Scientist: The target is a DUF4160 domain-containing protein from unclassified Deltaproteobacteria, possibly just one domain of it: MEIYDVSKSARYPEGVKYGLILTEPKTGKQVLMDNHHPKGPHIHINDQELSYEYIDEKKLIKDFKKLVLINMEVKI

The starting binder is a nanobody, numbered sequentially rather than by an antibody scheme: QVQLVETGGGLVQAGGSLRLSCATSGFNLGNATSGWYRQAPGKERELVASILSESNINYADSVKGRFTISRDNAKNTISLEMNSLKPDDTAVYYCNIFDFLSPNSDNWGQGTQVTVSS

Predicted complex (target, then binder):
């Protein structure tokens, strides 16, 4: 789990770079939230990709925890 | 503005069936996780079923094989087919949409009561 400040730019207009991932070993299920290039802000649930709107770090972590709760057997 | 309205709750005998429906508006269901949650008196709200796509559906262990979630994006409807109902299924059932593009990502209906008598 990585969240850190960066200079605001066309690549990182939110002024933050983040990568949150959990892969459940016994099922192979994955939840990923990152804003790395070239894709920019997105969610990856198993093999399905979705768009994401970053607001702040507190909401990012809350949203990640909910996606894990929905999609995984493990609790975080 | 957004709306979620649950219908189809009621009283049913154990072993019976119900079909819950959630009418939605103001959401892009294609970029959201939709689900049904339930809360019995004195308990925390728990996930019953969720659907992101036909290949990404989750069920609580207690309802697997008995409940089926579905989504009709053209009709803006999320449904829960409940079969082989048990008294332990008694709860208020809530429709939920988790919208990844909204500042208010977590959206809830007001709930519909399901009561299963023995």
């Amino acid at each position: 789990m990585e969240i850190y400040d960066v200079s605001k730019s066309a690549r990182y207009p939110e002024g933050v770079k983040y990568g949150l991932i959990l892969t459940e070993p016994k099922t192979g299920k994955q939840v990923l939230m990152d804003n790395h290039h070239p894709k920019g802000p997105h969610i990856h649930i198993n093999d399905q990709e979705l768009s994401y709107e970053y607001i702040d770090e507190k909401k990012l972590i809350k949203d990640f925890k909910k996606l894990v709760l929905i999609n995984m057997e493990v609790k975080i | 503005q957004v709306q979620l309205v649950e219908t189809g709750g009621g009283l049913v005998q154990a072993g019976g069936s119900l079909r819950l429906s959630c009418a939605t508006s103001g959401f892009n269901l294609g970029n959201a996780t939709s689900g049904w949650y339930r809360q019995a008196p004195g308990k925390e709200r728990e996930l019953v079923a969720s659907i992101l796509s036909e290949s990404n559906i989750n069920y609580a262990d207690s309802v697997k094989g008995r409940f089926t979630i579905s989504r009709d994006n053209a009709k803006n409807t999320i449904s829960l087919e409940m079969n082989s109902l048990k008294p332990d299924d008694t709860a208020v059932y809530y429709c939920n949409i988790f919208d990844f593009l909204s500042p208010n990502s977590d959206n809830w209906g007001q709930g519909t009561q399901v009561t299963v008598s023995s």

Where does it sit?

Colleague: CDR2 meets the target's Ile45, Gln48 and Leu50, while CDR3 covers a helical face bearing Asp63, Lys66 and Leu67 and pairs with the backbone of target Glu53. All structures and outcomes here are computed rather than measured, so real binding may differ.

Scientist: What do Phe98Trp and Phe100Tyr do in CDR3?

Colleague: Predicted binding is about unchanged, so the start remains the baseline. Both larger rings keep their predecessors' contacts, with Trp98 adding target Ile70 and Tyr100 adding target Tyr52. Contacts lost by the binder's Thr33, Asn96 and Ser105 may offset that packing.

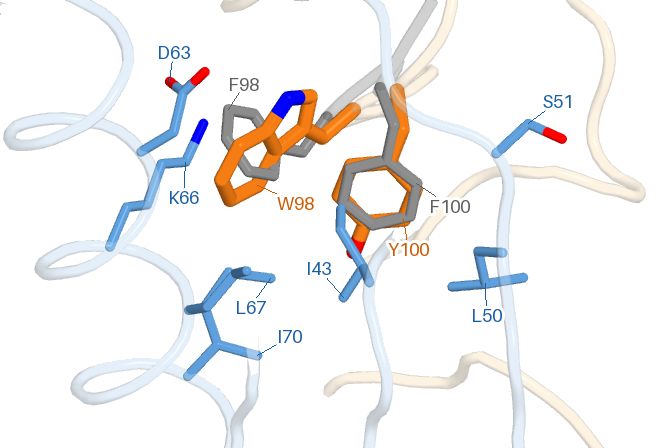
Phe98Trp and Phe100Tyr near target Ile43, Leu50, Leu67 and Ile70, with old side chains gray, new ones orange and target residues blue. Throughout, dashed lines are the polar contacts of just the one model drawn; the description keeps to bonds found in a majority of the models.

Scientist: And Asn31Tyr in CDR1 with Leu52Asp in CDR2?

Colleague: That mutant is predicted to bind more weakly. Asn31 hydrogen-bonds to the backbone of target Ser51, and Leu52 rests against target Ile45, Gln48 and Leu50. A carboxylate probably suits that largely nonpolar patch poorly, but the mutant cannot be placed reliably, and either mutation could be responsible.

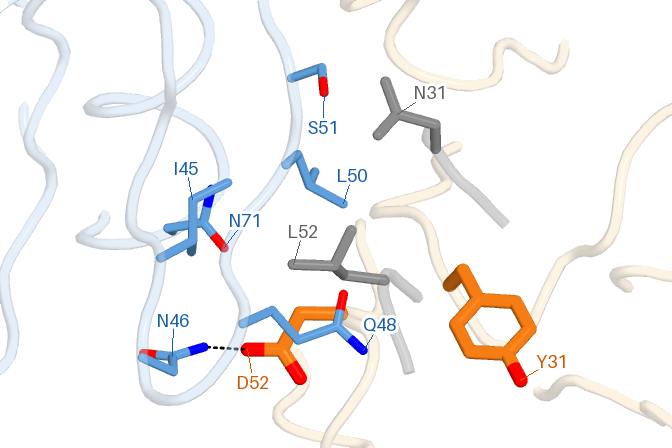
Asn31Tyr and Leu52Asp beside target Ile45, Gln48, Leu50 and Ser51.

Scientist: What about Ser53Thr in CDR2 and Asp106Ala in CDR3?

Colleague: They score below the baseline. Ser53 hydrogen-bonds to target Gln48, and Asp106 forms a salt bridge with target Lys66. The new contacts are uncertain, but threonine keeps a hydroxyl whereas alanine cannot pair with lysine, making the lost charge a plausible cause.

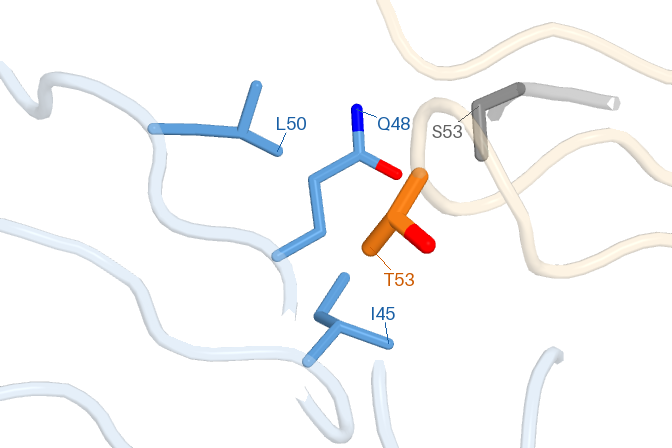
Ser53Thr, overlaid on the baseline pose, near target Ile45, Gln48 and Leu50.

Scientist: How do Ser55Asn and Phe98Arg fare?

Colleague: They are predicted to weaken binding, and leave no dependable pose. Ser55 in CDR2 only grazes target Gln48, while Phe98 lies against target Asp63, Lys66 and Leu67. Arginine there would bring positive charge beside a lysine and a leucine, which may be unfavorable despite the nearby aspartate.

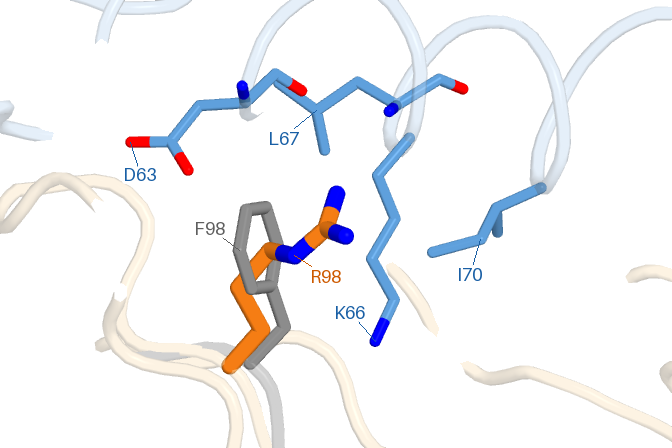
Phe98Arg, overlaid on the baseline pose, against target Asp63, Lys66, Leu67 and Ile70.

Scientist: What happens with Leu52Asn and Asp106Pro?

Colleague: This is expected to be a weaker binder. Its placement is unresolved, but it gives up both the leucine on the target's nonpolar strand patch and the charge facing target Lys66. Proline might also distort CDR3.

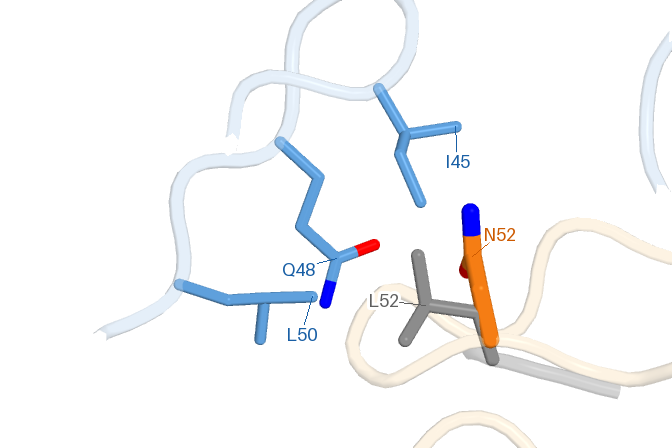
Leu52Asn, overlaid on the baseline pose, by target Ile45, Gln48 and Leu50.

Scientist: And Asn56Tyr with Asp106Glu?

Colleague: The mutant scores level with the baseline, which stays. In CDR2, Asn56 hydrogen-bonds to target Asn46 and Gln48; tyrosine instead lies against Ile45, Gln48 and Asn71, hydrogen-bonding to the last. Glu106 preserves the salt bridge to target Lys66, suggesting that charge matters more than length there.

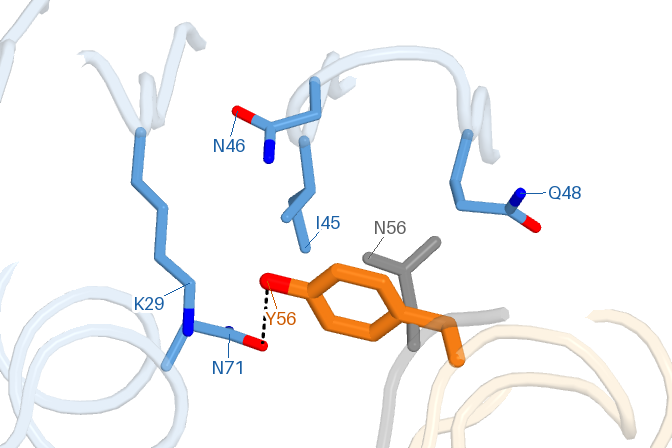
Asn56Tyr among target Ile45, Asn46, Gln48 and Asn71.

Scientist: What comes of Gly30Asn and Thr33Ile in CDR1?

Colleague: They are predicted to strengthen binding, and both enter the baseline. Residue 30 only brushes target Leu50 before and after, and residue 33 stays against target Ile70. Isoleucine may be the better nonpolar partner, but the contacts don't clearly explain the gain, especially as binder Asn58 loses its hydrogen bonds to target Lys29 and Asn71.

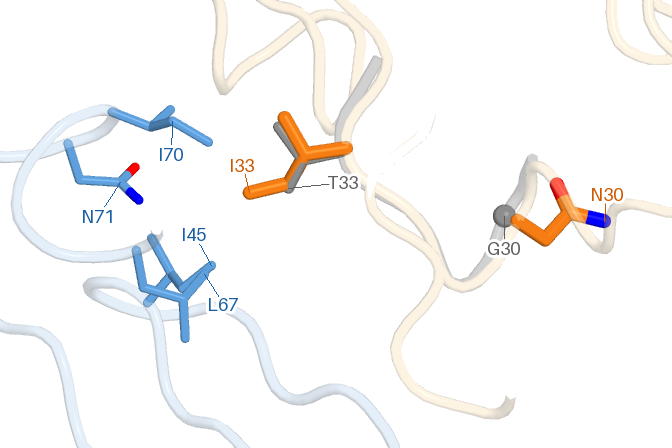
Gly30Asn and Thr33Ile with target Ile45, Leu67, Ile70 and Asn71.

Scientist: On that baseline, what about Asn31Val and Ser102Pro?

Colleague: Predicted binding hardly moves, and neither is kept. Valine gives up Asn31's hold on target Leu50 and Ser51. In CDR3, residue 102 trades a backbone hydrogen bond to target Lys59 for packing against Glu53. Binder Phe100 shifts its backbone bond from target Glu53 to Ser51, and binder Pro103 picks up Lys59, so gains and losses may cancel.

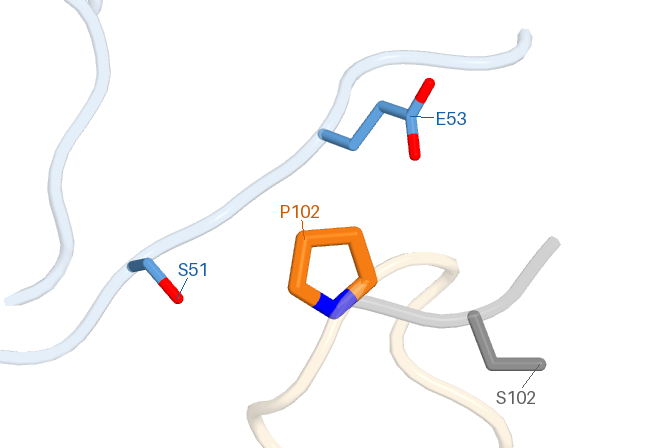
Ser102Pro beside target Ser51 and Glu53.

Scientist: And Asn96Tyr with Phe98Pro in CDR3?

Colleague: The mutant is predicted to bind more tightly and becomes the baseline. Local contacts don't explain it: Asn96's hydrogen bond to target Lys66 and Phe98's packing disappear, and both replacements merely skim target Lys66 and Ile70. An adjusted fit may help, since binder Ile33 reaches target Leu50 and binder Asn58 regains its hydrogen bonds, though the binder's Asn31 and Phe100 lose contacts.

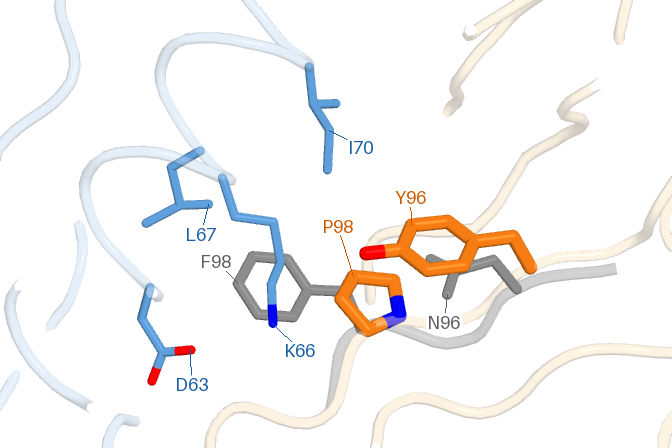
Asn96Tyr and Phe98Pro facing target Asp63, Lys66, Leu67 and Ile70.

Scientist: What do Ser53Val and Phe100Leu do?

Colleague: They are predicted to destabilize the complex greatly, with no reliable pose. Valine lacks the hydroxyl that bonds to target Gln48. Phe100 now spans target Ile43, Tyr52 and the helical face, and leucine may fit that space poorly, though the two effects cannot be separated.

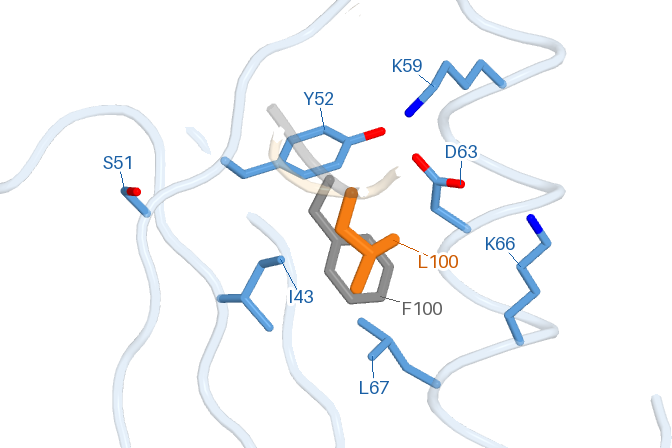
Phe100Leu among target Ile43, Tyr52, Asp63, Lys66 and Leu67.

Scientist: How about Ile33Thr and Tyr96Asn, both starting residues?

Colleague: That mutant scores far below the baseline. Ile33 touches target Leu50 and Ile70, while Tyr96 has only glancing contact with the helix; the replacements cannot be placed with confidence. With proline at binder position 98, one or both larger side chains may be needed to cover this surface.

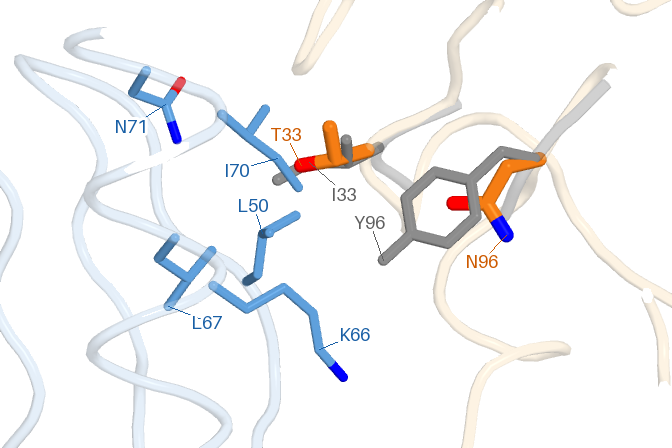
Ile33Thr and Tyr96Asn, overlaid on the baseline pose, near target Leu50, Lys66 and Ile70.

Scientist: And Pro98Phe with Phe100Gly?

Colleague: This is expected to be a far stronger binder, and it becomes the baseline. Where proline made little contact, Phe98 again covers target Asp63, Lys66 and Leu67. Gly100 loses the ring's packing but keeps the backbone pairing with target Glu53 and adds a backbone bond to Lys59. Binder Asn31 recovers target Leu50 and Ser51, while binder Ile33 loses its packing. Perhaps one ring suffices on that patch and glycine lets the loop settle, but neither mutation can take sole credit.

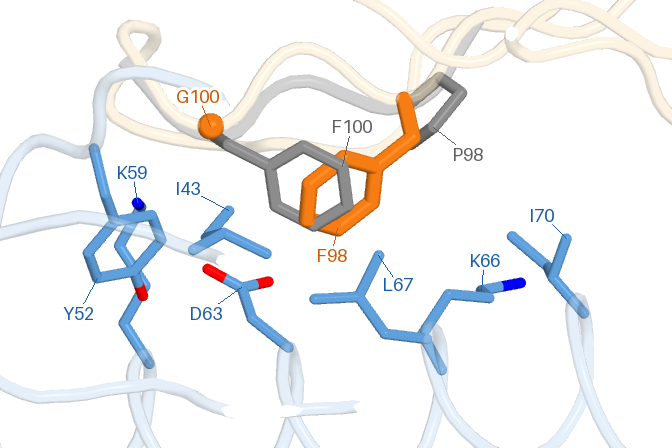
Pro98Phe and Phe100Gly with target Tyr52, Lys59, Asp63, Lys66 and Leu67.

Scientist: What follows from Leu52Met and Tyr96Asp?

Colleague: They are predicted to weaken binding sharply. Methionine keeps leucine's partners. Tyr96, which now lies against target Lys66 and Ile70, gives way to an aspartate that forms a salt bridge with Lys66. Binder Phe98 loses that lysine, and binder Gly100 loses its bond to target Lys59. The new charge pair may be a poor substitute for aromatic packing, though methionine could contribute too.

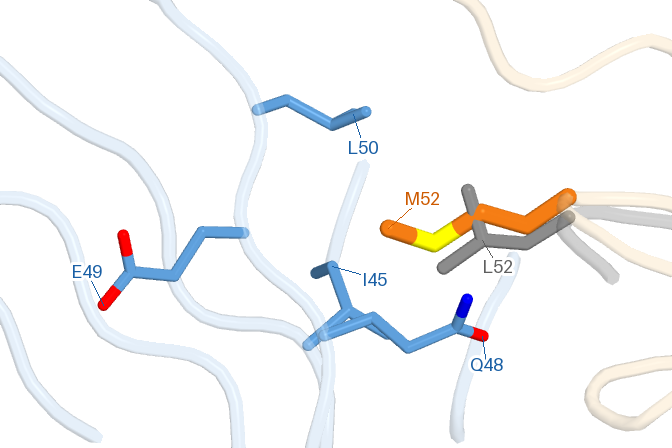
Leu52Met against target Ile45, Gln48 and Leu50.

Scientist: What about Tyr96Asn with Gly100Asp?

Colleague: The mutant is predicted to bind much more weakly, and its arrangement is uncertain. Asparagine removes the ring from target Lys66 and Ile70. Aspartate adds charge and restricts the backbone where glycine bonds to target Glu53 and Lys59, which might disturb that pairing.

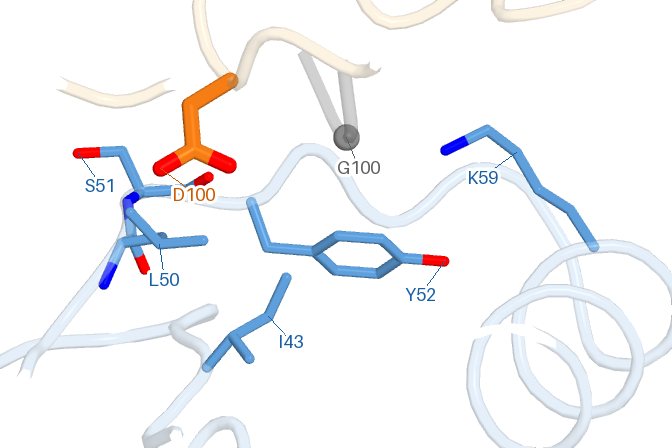
Gly100Asp, overlaid on the baseline pose, near target Ile43, Leu50, Tyr52 and Lys59.

Scientist: And Leu101Asn with Asp106Lys?

Colleague: This CDR3 pair scores far below the baseline. Leu101 rests on target Ser51 and Tyr52, and Asp106 now pairs with target Lys62 and Lys66. No trustworthy pose emerges, but asparagine offers less nonpolar surface, and lysine would probably repel both former partners.

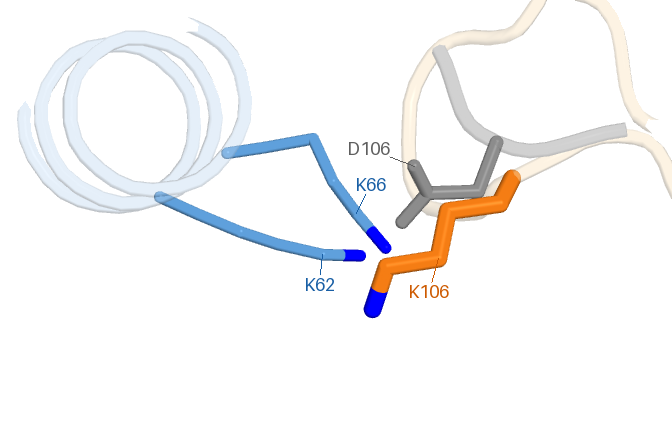
Asp106Lys, overlaid on the baseline pose, beside target Lys62 and Lys66.

Scientist: How do Ser50Thr and Asn56Trp fare in CDR2?

Colleague: Predicted binding is much the same, so the baseline stands. Thr50 presses against target Ile70, which serine scarcely reaches. Trp56 exchanges hydrogen bonds to target Asn46 and Gln48 for packing against Ile45, Gln48 and Asn71. Binder Ile33 regains Ile70, but framework Leu47 loses it and binder Asn58 loses target Lys29, suggesting an even trade.

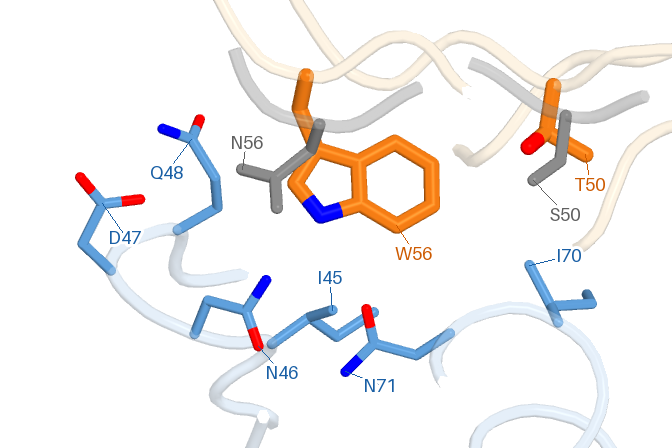
Ser50Thr and Asn56Trp near target Ile45, Gln48, Ile70 and Asn71.

Scientist: Which design is best overall?

Colleague: The one carrying Gly30Asn, Thr33Ile, Asn96Tyr and Phe100Gly, with Phe98 restored. Its interface is confidently modelled, and it is predicted to bind far more tightly than the start: QVQLVETGGGLVQAGGSLRLSCATSGFNLNNAISGWYRQAPGKERELVASILSESNINYADSVKGRFTISRDNAKNTISLEMNSLKPDDTAVYYCYIFDGLSPNSDNWGQGTQVTVSS

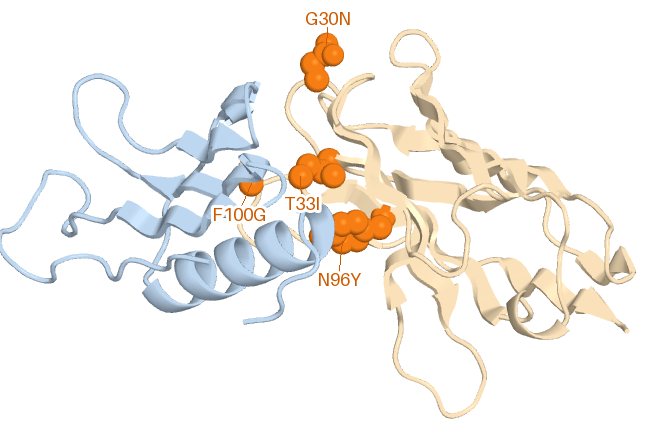
The final complex, with the target pale blue, the binder pale orange and side chains that differ from the start as orange spheres.

Scientist: So what does this target want from a binder?

Colleague: Because the mutations come in pairs, individual preferences are inferences. The predictions favor aromatic rings at binder positions 96 and 98 against the target helix, combined with glycine at 100, whose backbone bonds to target Glu53 and Lys59. They favor an acidic residue at 106 facing the helix's lysines, leucines at 52 and 101 for packing, and Ser53's hydroxyl for target Gln48. Binder position 56 appears to accept either asparagine or an aromatic ring.

They disfavor mutants that put polar side chains at 52 or 101, aspartate at 96 or 100, or arginine at 98. The same goes for those that return Tyr96 to asparagine, combine Val53 with Leu100, or remove or reverse the negative charge at 106.